The target is a DinB-like domain-containing protein from Rubrivirga.

Target sequence: MTDPRIALLLHALDRSFDGTGWHGPTLVGATRGMDEDAASWRPAPDAHNAWEYVVHTAYWTYRVLRHVAEEPPAHFDEAGSNFFERPAEGRALADDLDRLRDWHYRLVEAVEAFDPERLDETAYDDYSFGDAIAGIAAHDAYHAGQIRLLRRLQGDL

Starting binder sequence: SPEYEGMTLSERIERLRELAEAGAPDDAIEQAFMSAFFAELRKNRKDLTYESIKALLEQLFDIVFR

A model of the two together, with the target as the first chain:
Amino acid sequence: MTDPRIALLLHALDRSFDGTGWHGPTLVGATRGMDEDAASWRPAPDAHNAWEYVVHTAYWTYRVLRHVAEEPPAHFDEAGSNFFERPAEGRALADDLDRLRDWHYRLVEAVEAFDPERLDETAYDDYSFGDAIAGIAAHDAYHAGQIRLLRRLQGDL
Amino acid sequence: SPEYEGMTLSERIERLRELAEAGAPDDAIEQAFMSAFFAELRKNRKDLTYESIKALLEQLFDIVFR
């Protein structure tokens, strides 16, 4: 039997990522059909591109997974934190999108197995485990909107 | 974040609207968005419902992206 709060968190994660969406696109929907030219486009020289936001959202899913999983992953896909420059030698957009999906579904599996009595316990700083998981749903929704906006500005949509 | 300390949800939402309308830097808008979301979450942790999360996210999303 699935605890009601666990079910709510799983539903929220799904809506932001590959489900029905909240009010804008899902993260999968926002990246659908995006090629490397569109992903690399920057609205200004020092602005992030959509590709960097793909890796950024994967990174924060990984960071929360480290707190939630019974067996935390030791490493992200590359050294560093928060933002990862793209394009980069040896990195392909298709691979980064695959990794985004892999981190997401690993988090889903960890949340499915999570002890619901611990949801109000502190995960890090003053965030509970419940806060951290729900925060990924909001963060994914935000960056899905942002990626769609970037693609519209570039003319890819 | 210290700049949002003591703000109500309504004040955080108004701050987000001001930043979005002003065309503030992307990081500032994201921070305001997440600040408003976490403020409601922390206040109502044990009373969270799907409808409350949905209503909040839809409101915040529309401010930024519509």
């Amino acid at each position: 039997m699935t605890d009601p709060r666990i079910a709510l968190l799983l539903h929220a994660l799904d809506r932001s990522f590959d489900g029905t969406g909240w009010h804008g696109p899902t993260l999968v929907g926002a990246t659908r059909g995006m090629d490397e030219d569109a992903a690399s486009w920057r609205p200004a020289p020092d602005a992030h591109n959509a590709w960097e936001y793909v890796v950024h959202t994967a990174y924060w899913t990984y960071r929360v997974l480290r707190h939630v999983a019974e067996e935390p992953p030791a490493h992200f896909d590359e050294a560093g934190s928060n933002f990862f420059e793209r394009p980069a030698e040896g990195r392909a957009l298709a691979d980064d999108l695959d990794r985004l999906r892999d981190w997401h579904y690993r988090l889903v599996e960890a949340v499915e197995a999570f002890d619901p009595e611990r949801l109000d316990e502190t995960a890090y700083d003053d965030y509970s485990f419940g806060d951290a998981i729900a925060g990924i749903a909001a963060h994914d929704a935000y960056h899905a909107g942002q990626i769609r906006l970037l693609r519209r500005l570039q003319g890819d949509l | 974040s210290p700049e949002y300390e003591g703000m109500t949800l309504s004040e955080r939402i108004e701050r987000l609207r001001e930043l979005a309308e002003a065309g503030a830097p992307d990081d500032a808008i994201e921070q305001a968005f997440m600040s408003a979301f976490f403020a409601e979450l922390r206040k109502n942790r044990k009373d969270l419902t799907y409808e409350s999360i949905k209503a909040l996210l839809e409101q915040l999303f529309d401010i930024v992206f519509r």

All structures and binding outcomes here are computed predictions, not measurements.

## Trial 1

How does the starting binder respond to p.Thr49Phe with p.Tyr50Thr?

Result: It scores far below the start, which remains the current lead. Loop residue Thr49 only grazes target Leu8, but Tyr50, in helix 3, lies against target His11, Arg15 and Trp22 and hydrogen-bonds to Arg15. The variant cannot be placed reliably, possibly because threonine is too short to cover that patch.

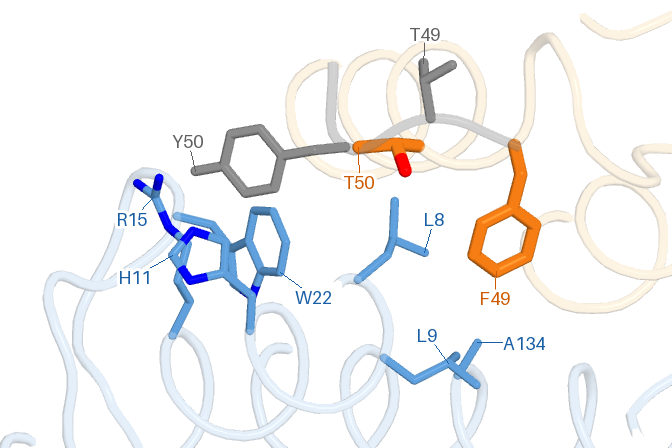
Binder edits p.Thr49Phe and p.Tyr50Thr, overlaid on the earlier pose near target Leu8, His11, Arg15 and Trp22, with old side chains gray, new ones orange and target residues blue. Throughout, dashed lines are the polar contacts of just the one model drawn; the description keeps to bonds found in a majority of the models.

## Trial 2

What follows from p.Phe37Tyr and p.Glu58Tyr?

Result: The pair is predicted to be very damaging. In the current lead, Phe37 of helix 2 rests on target Ala134 and Ala138, and Glu58 on target His23. No dependable binding arrangement emerges for the variant, so neither tyrosine can be singled out.

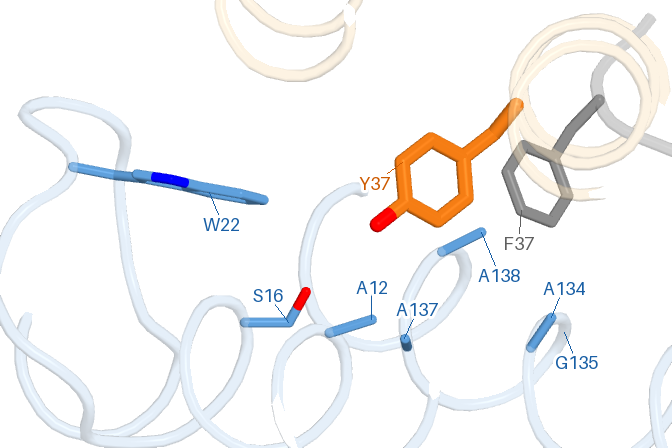
Binder edit p.Phe37Tyr beside target Ala134 and Ala138.

## Trial 3

What does p.Ile53Met do in helix 3?

Result: It is expected to enhance affinity, and the variant becomes the current lead. Both side chains touch target Leu8 and Trp22, so the contacts alone do not explain the gain. Flexible, unbranched methionine may fit between them more comfortably.

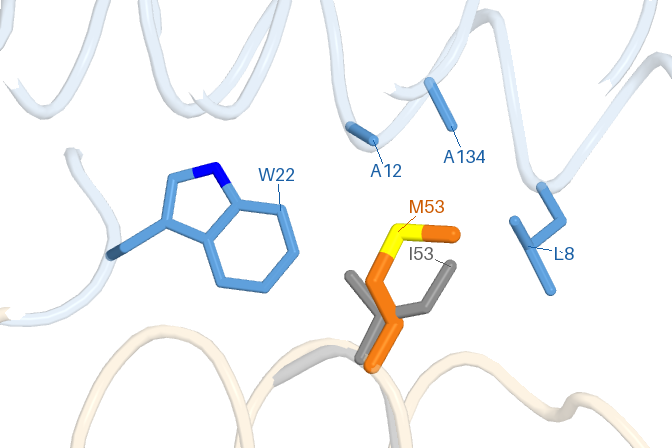
Binder edit p.Ile53Met near target Leu8 and Trp22.

## Trial 4

How do p.Phe37Trp and p.Asp62Asn fare together?

Result: They bring a large predicted loss. Trp37 keeps target Ala138 and swaps packing on Ala134 for a hydrogen bond to its backbone. Asn62 contacts target His23 just as aspartate does. Crowding by the larger ring or removal of the charge could be responsible.

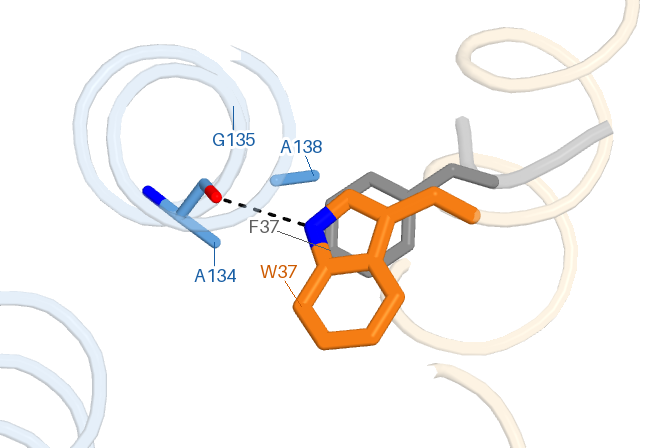
Binder edit p.Phe37Trp against target Ala134 and Ala138.

## Trial 5

What is the effect of p.Arg42Glu with p.Glu58Asp?

Result: The edits are predicted to destabilize the complex greatly. Arg42, in helix 2, forms a salt bridge with target Asp126 and leans on Tyr127. Glu42 loses both and puts negative charge near target Asp131. Since Asp58 still reaches target His23, the charge reversal is the likelier cause.

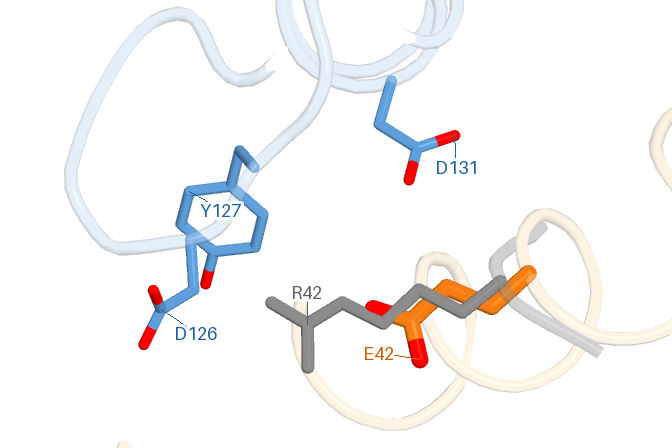
Binder edit p.Arg42Glu near target Asp126, Tyr127 and Asp131.

## Trial 6

How does p.Leu48Tyr in the loop compare?

Result: It scores below the current lead. Leucine and tyrosine alike merely brush target Leu8, so the larger ring adds no packing, and the contacts leave the loss unexplained.

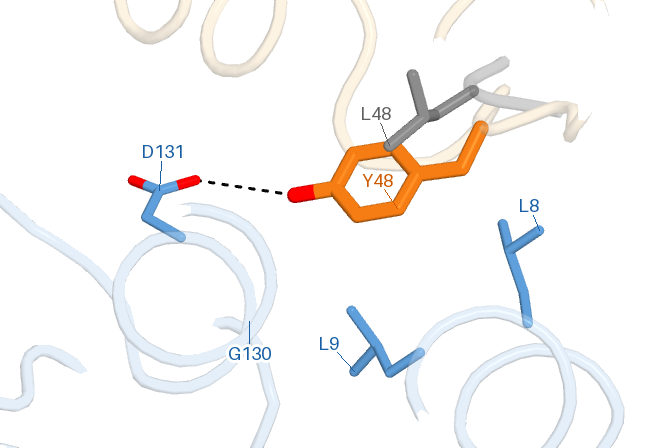
Binder edit p.Leu48Tyr near target Leu8 and Leu9.

## Trial 7

What happens with p.Arg42His and p.Arg45Pro in helix 2?

Result: The pair is expected to reduce affinity sharply. His42 keeps target Tyr127 but loses the salt bridge to Asp126. Pro45 gives up the bridge to target Asp131 and only skims Arg5 and Asp120. The acidic patch thus loses both positive partners, and proline may also distort the helix.

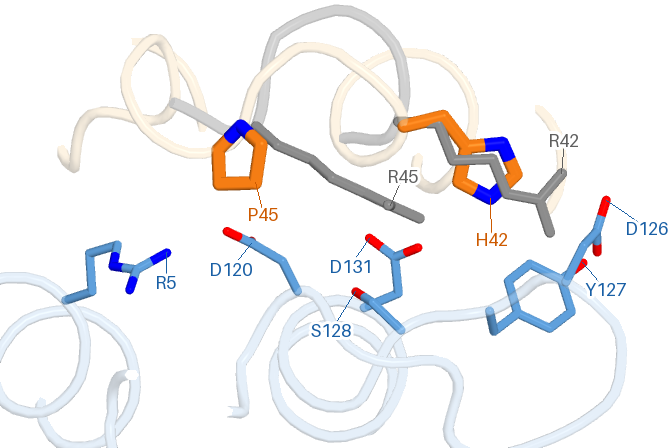
Binder edits p.Arg42His and p.Arg45Pro near target Asp126, Tyr127 and Asp131.

## Trial 8

What do p.Phe61Gly and p.Phe65His do in helix 3?

Result: A large loss is predicted. Phe61 covers target Gly24, Pro25 and Gly145, whereas glycine makes no lasting contact. His65 keeps target Tyr142 and Gly145 and bonds to the Tyr142 backbone, but loses Gln146. Target glycines leave backbone exposed, which broad nonpolar rings probably cover best.

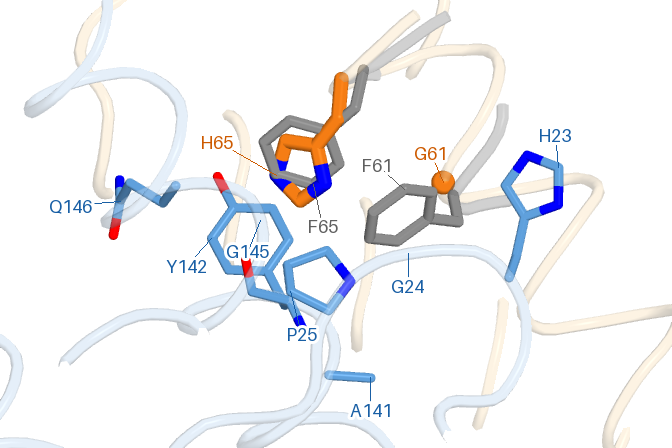
Binder edits p.Phe61Gly and p.Phe65His near target Gly24, Pro25, Tyr142 and Gly145.

## Trial 9

How does helix 2 respond to p.Phe38His with p.Arg45Trp?

Result: The pair is predicted to be advantageous and joins Met53 in the current lead. Trp45 trades the salt bridge with target Asp131 for packing on Arg5, Leu9, Leu119 and Gly130, plus a hydrogen bond to Asp120. His38 keeps target Tyr127 and Asp131 but loses Gly135. Binder residues Tyr50 and Met53 also move from target Trp22 to Ala12. Burying the large indole ring plausibly helps, though neither edit is tested alone.

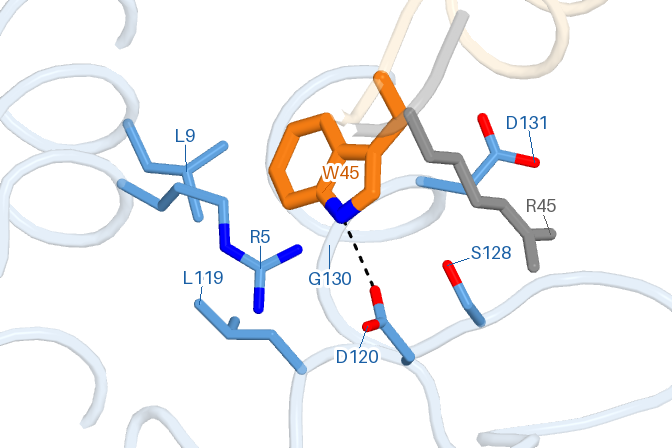
Binder edit p.Arg45Trp among target Arg5, Leu9, Leu119, Asp120 and Gly130.

## Trial 10

Where do p.Leu57Tyr and p.Asp62Met leave the design?

Result: It scores far below the current lead. Tyr57 keeps leucine's partners, target Trp22 and Ala138, adding packing on Ala141 and backbone hydrogen bonds to Ala141 and Tyr142. Met62 touches target His23 but lacks aspartate's hydrogen bond, and binder Phe33 loses target Ala138. The missing bond or crowding by tyrosine may outweigh the new contacts.

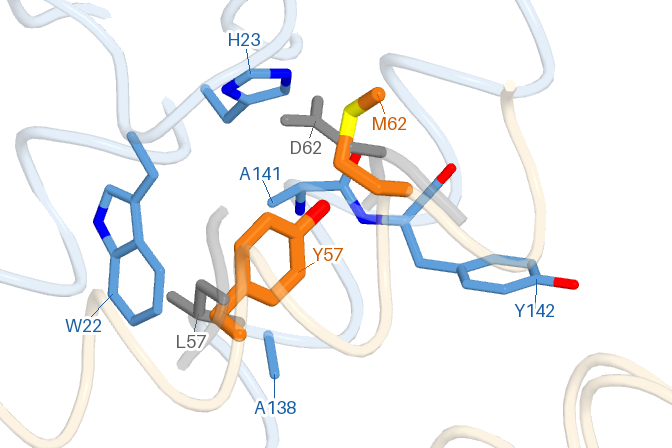
Binder edits p.Leu57Tyr and p.Asp62Met near target Trp22, His23 and Ala138.

## Trial 11

What comes of p.Glu51Gln in helix 3?

Result: It is predicted to be tolerated, with essentially no change, and is not carried forward. Neither side chain steadily engages the target, which probably explains why the charge matters little.

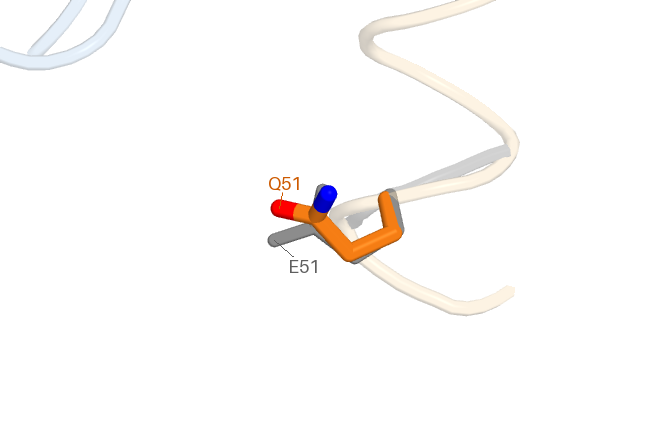
Binder edit p.Glu51Gln, with no target residue close enough to draw.

## Trial 12

How does p.Leu57Ile affect the design?

Result: This edit is expected to reduce affinity. Leucine spans target Trp22 and Ala138, but isoleucine reaches only Trp22, and binder Tyr50 and Met53 lose target Ala12. The two side chains are equal in size, so shape seems to matter here.

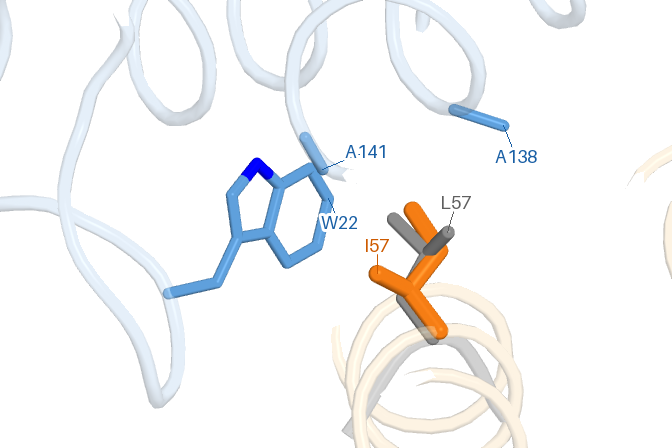
Binder edit p.Leu57Ile near target Trp22 and Ala138.

## Trial 13

What follows from p.Glu30Ala and p.Phe33Ser in helix 2?

Result: Together they are predicted to be severely damaging. Glu30 hydrogen-bonds to target His139 and His143 and lies against Tyr142, while Phe33 covers Ala138 and Tyr142. The variant has no trustworthy placement, perhaps because the short replacements remove a polar anchor and its neighboring packing at once.

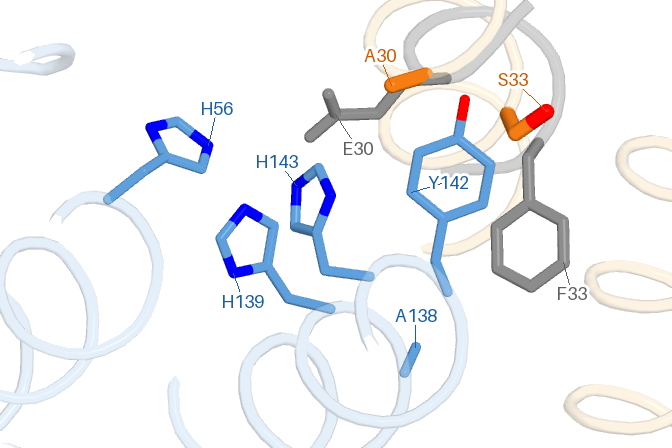
Binder edits p.Glu30Ala and p.Phe33Ser near target Ala138, His139, Tyr142 and His143.

## Trial 14

How do p.Ile29Gly and p.Phe33Met fare?

Result: The predicted loss is large. Gly29 gives up a faint contact with target Tyr142, and Met33 keeps Tyr142 but loses Ala138. The binder shifts, drawing its Tyr50 away from target Ala12 and Arg15. Glycine may loosen helix 2, or methionine may be a poor substitute for a flat ring.

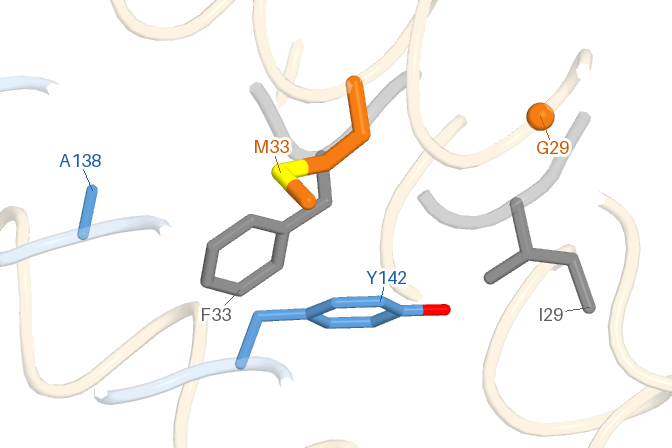
Binder edits p.Ile29Gly and p.Phe33Met near target Ala138 and Tyr142.

## Trial 15

What does p.Phe33Tyr do?

Result: It scores about level with the current lead, which keeps Phe33. Tyrosine preserves the packing on target Ala138 and Tyr142 and adds a hydrogen bond to the Ala138 backbone. The ring appears to matter more than the hydroxyl.

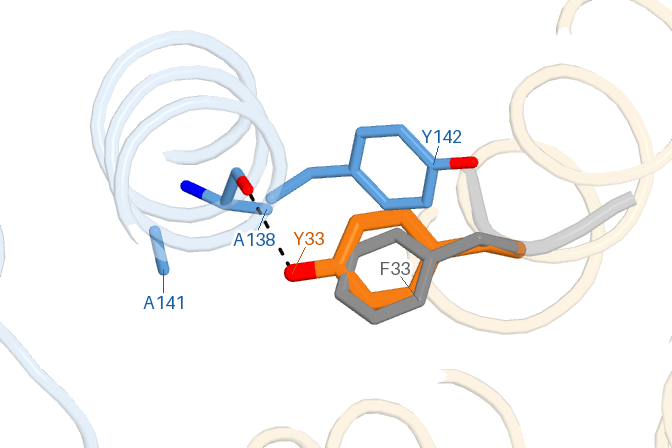
Binder edit p.Phe33Tyr against target Ala138 and Tyr142.

## Trial 16

What is the effect of p.Ile13Lys with p.Tyr50Trp?

Result: The pair is predicted to stabilize the complex, and both edits enter the current lead. Position 13, in helix 1, has no steady target contact before or after. Trp50 meets the same target residues as tyrosine: His11, Ala12 and Arg15. Its broader ring may cover them better, but an indirect contribution from Lys13 cannot be excluded.

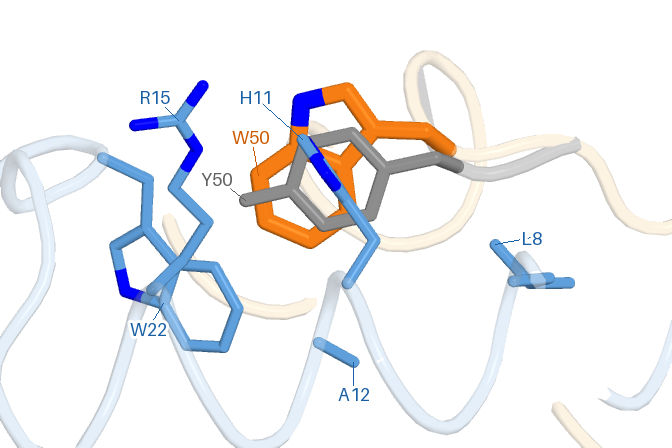
Binder edit p.Tyr50Trp beside target His11, Ala12 and Arg15.

## Trial 17

How does the end of helix 3 respond to p.Val64Gly and p.Phe65Tyr?

Result: The variant scores far below the current lead. Gly64 loses valine's contact with target Tyr142. Tyr65 retains target Tyr142, Gly145 and Gln146 and adds backbone hydrogen bonds to the last two, while binder Phe33 and Phe61 lose target Ala138 and Gly24, respectively. Lost packing and a more flexible helix may outweigh the added bonds.

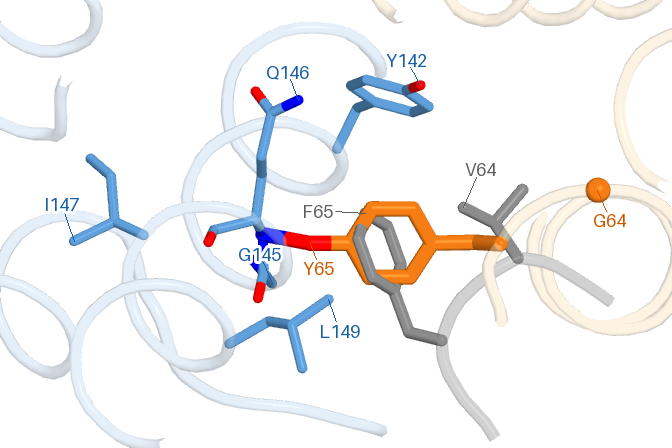
Binder edits p.Val64Gly and p.Phe65Tyr near target Tyr142, Gly145 and Gln146.

## The final design

The best design comes from trial 16 and carries p.Ile13Lys, p.Phe38His, p.Arg45Trp, p.Tyr50Trp and p.Ile53Met. It scores far above the start, with a confidently modelled interface.

Final binder sequence: SPEYEGMTLSERKERLRELAEAGAPDDAIEQAFMSAFHAELRKNWKDLTWESMKALLEQLFDIVFR

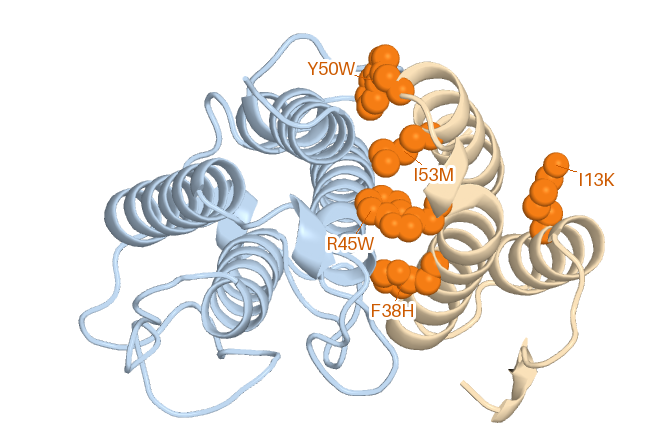
The final complex, with the target pale blue, the binder pale orange and side chains that differ from the start as orange spheres.

## What this target wants

The predictions favor nonpolar packing from binder helices 2 and 3, supported by polar anchors. Many positions are tested only in pairs, so their individual roles are inferred.

In helix 2, the favored pattern is Glu30 bonding to target His139 and His143, phenylalanine or tyrosine at 33 against Tyr142, and Met34 and Phe37 over Ala138. Positive Arg42 faces target Asp126 and Asp131, while Trp45, introduced with His38, reaches Leu9 and Leu119.

In helix 3, the predictions favor a large aromatic at 50 beside target His11 and Arg15, methionine at 53 against Leu8, and leucine at 57 spanning Trp22 and Ala138. Asp62 bonds to target His23, and Phe61, Val64 and Phe65 cover the surface around Tyr142 and Gly145.

They disfavor negative charge at binder position 42, proline at 45, tyrosine at 48, isoleucine at 57, and pairs of edits that enlarge Phe37 or cut helical packing residues down to tiny side chains. Extra hydrogen bonds alone do not ensure a predicted gain.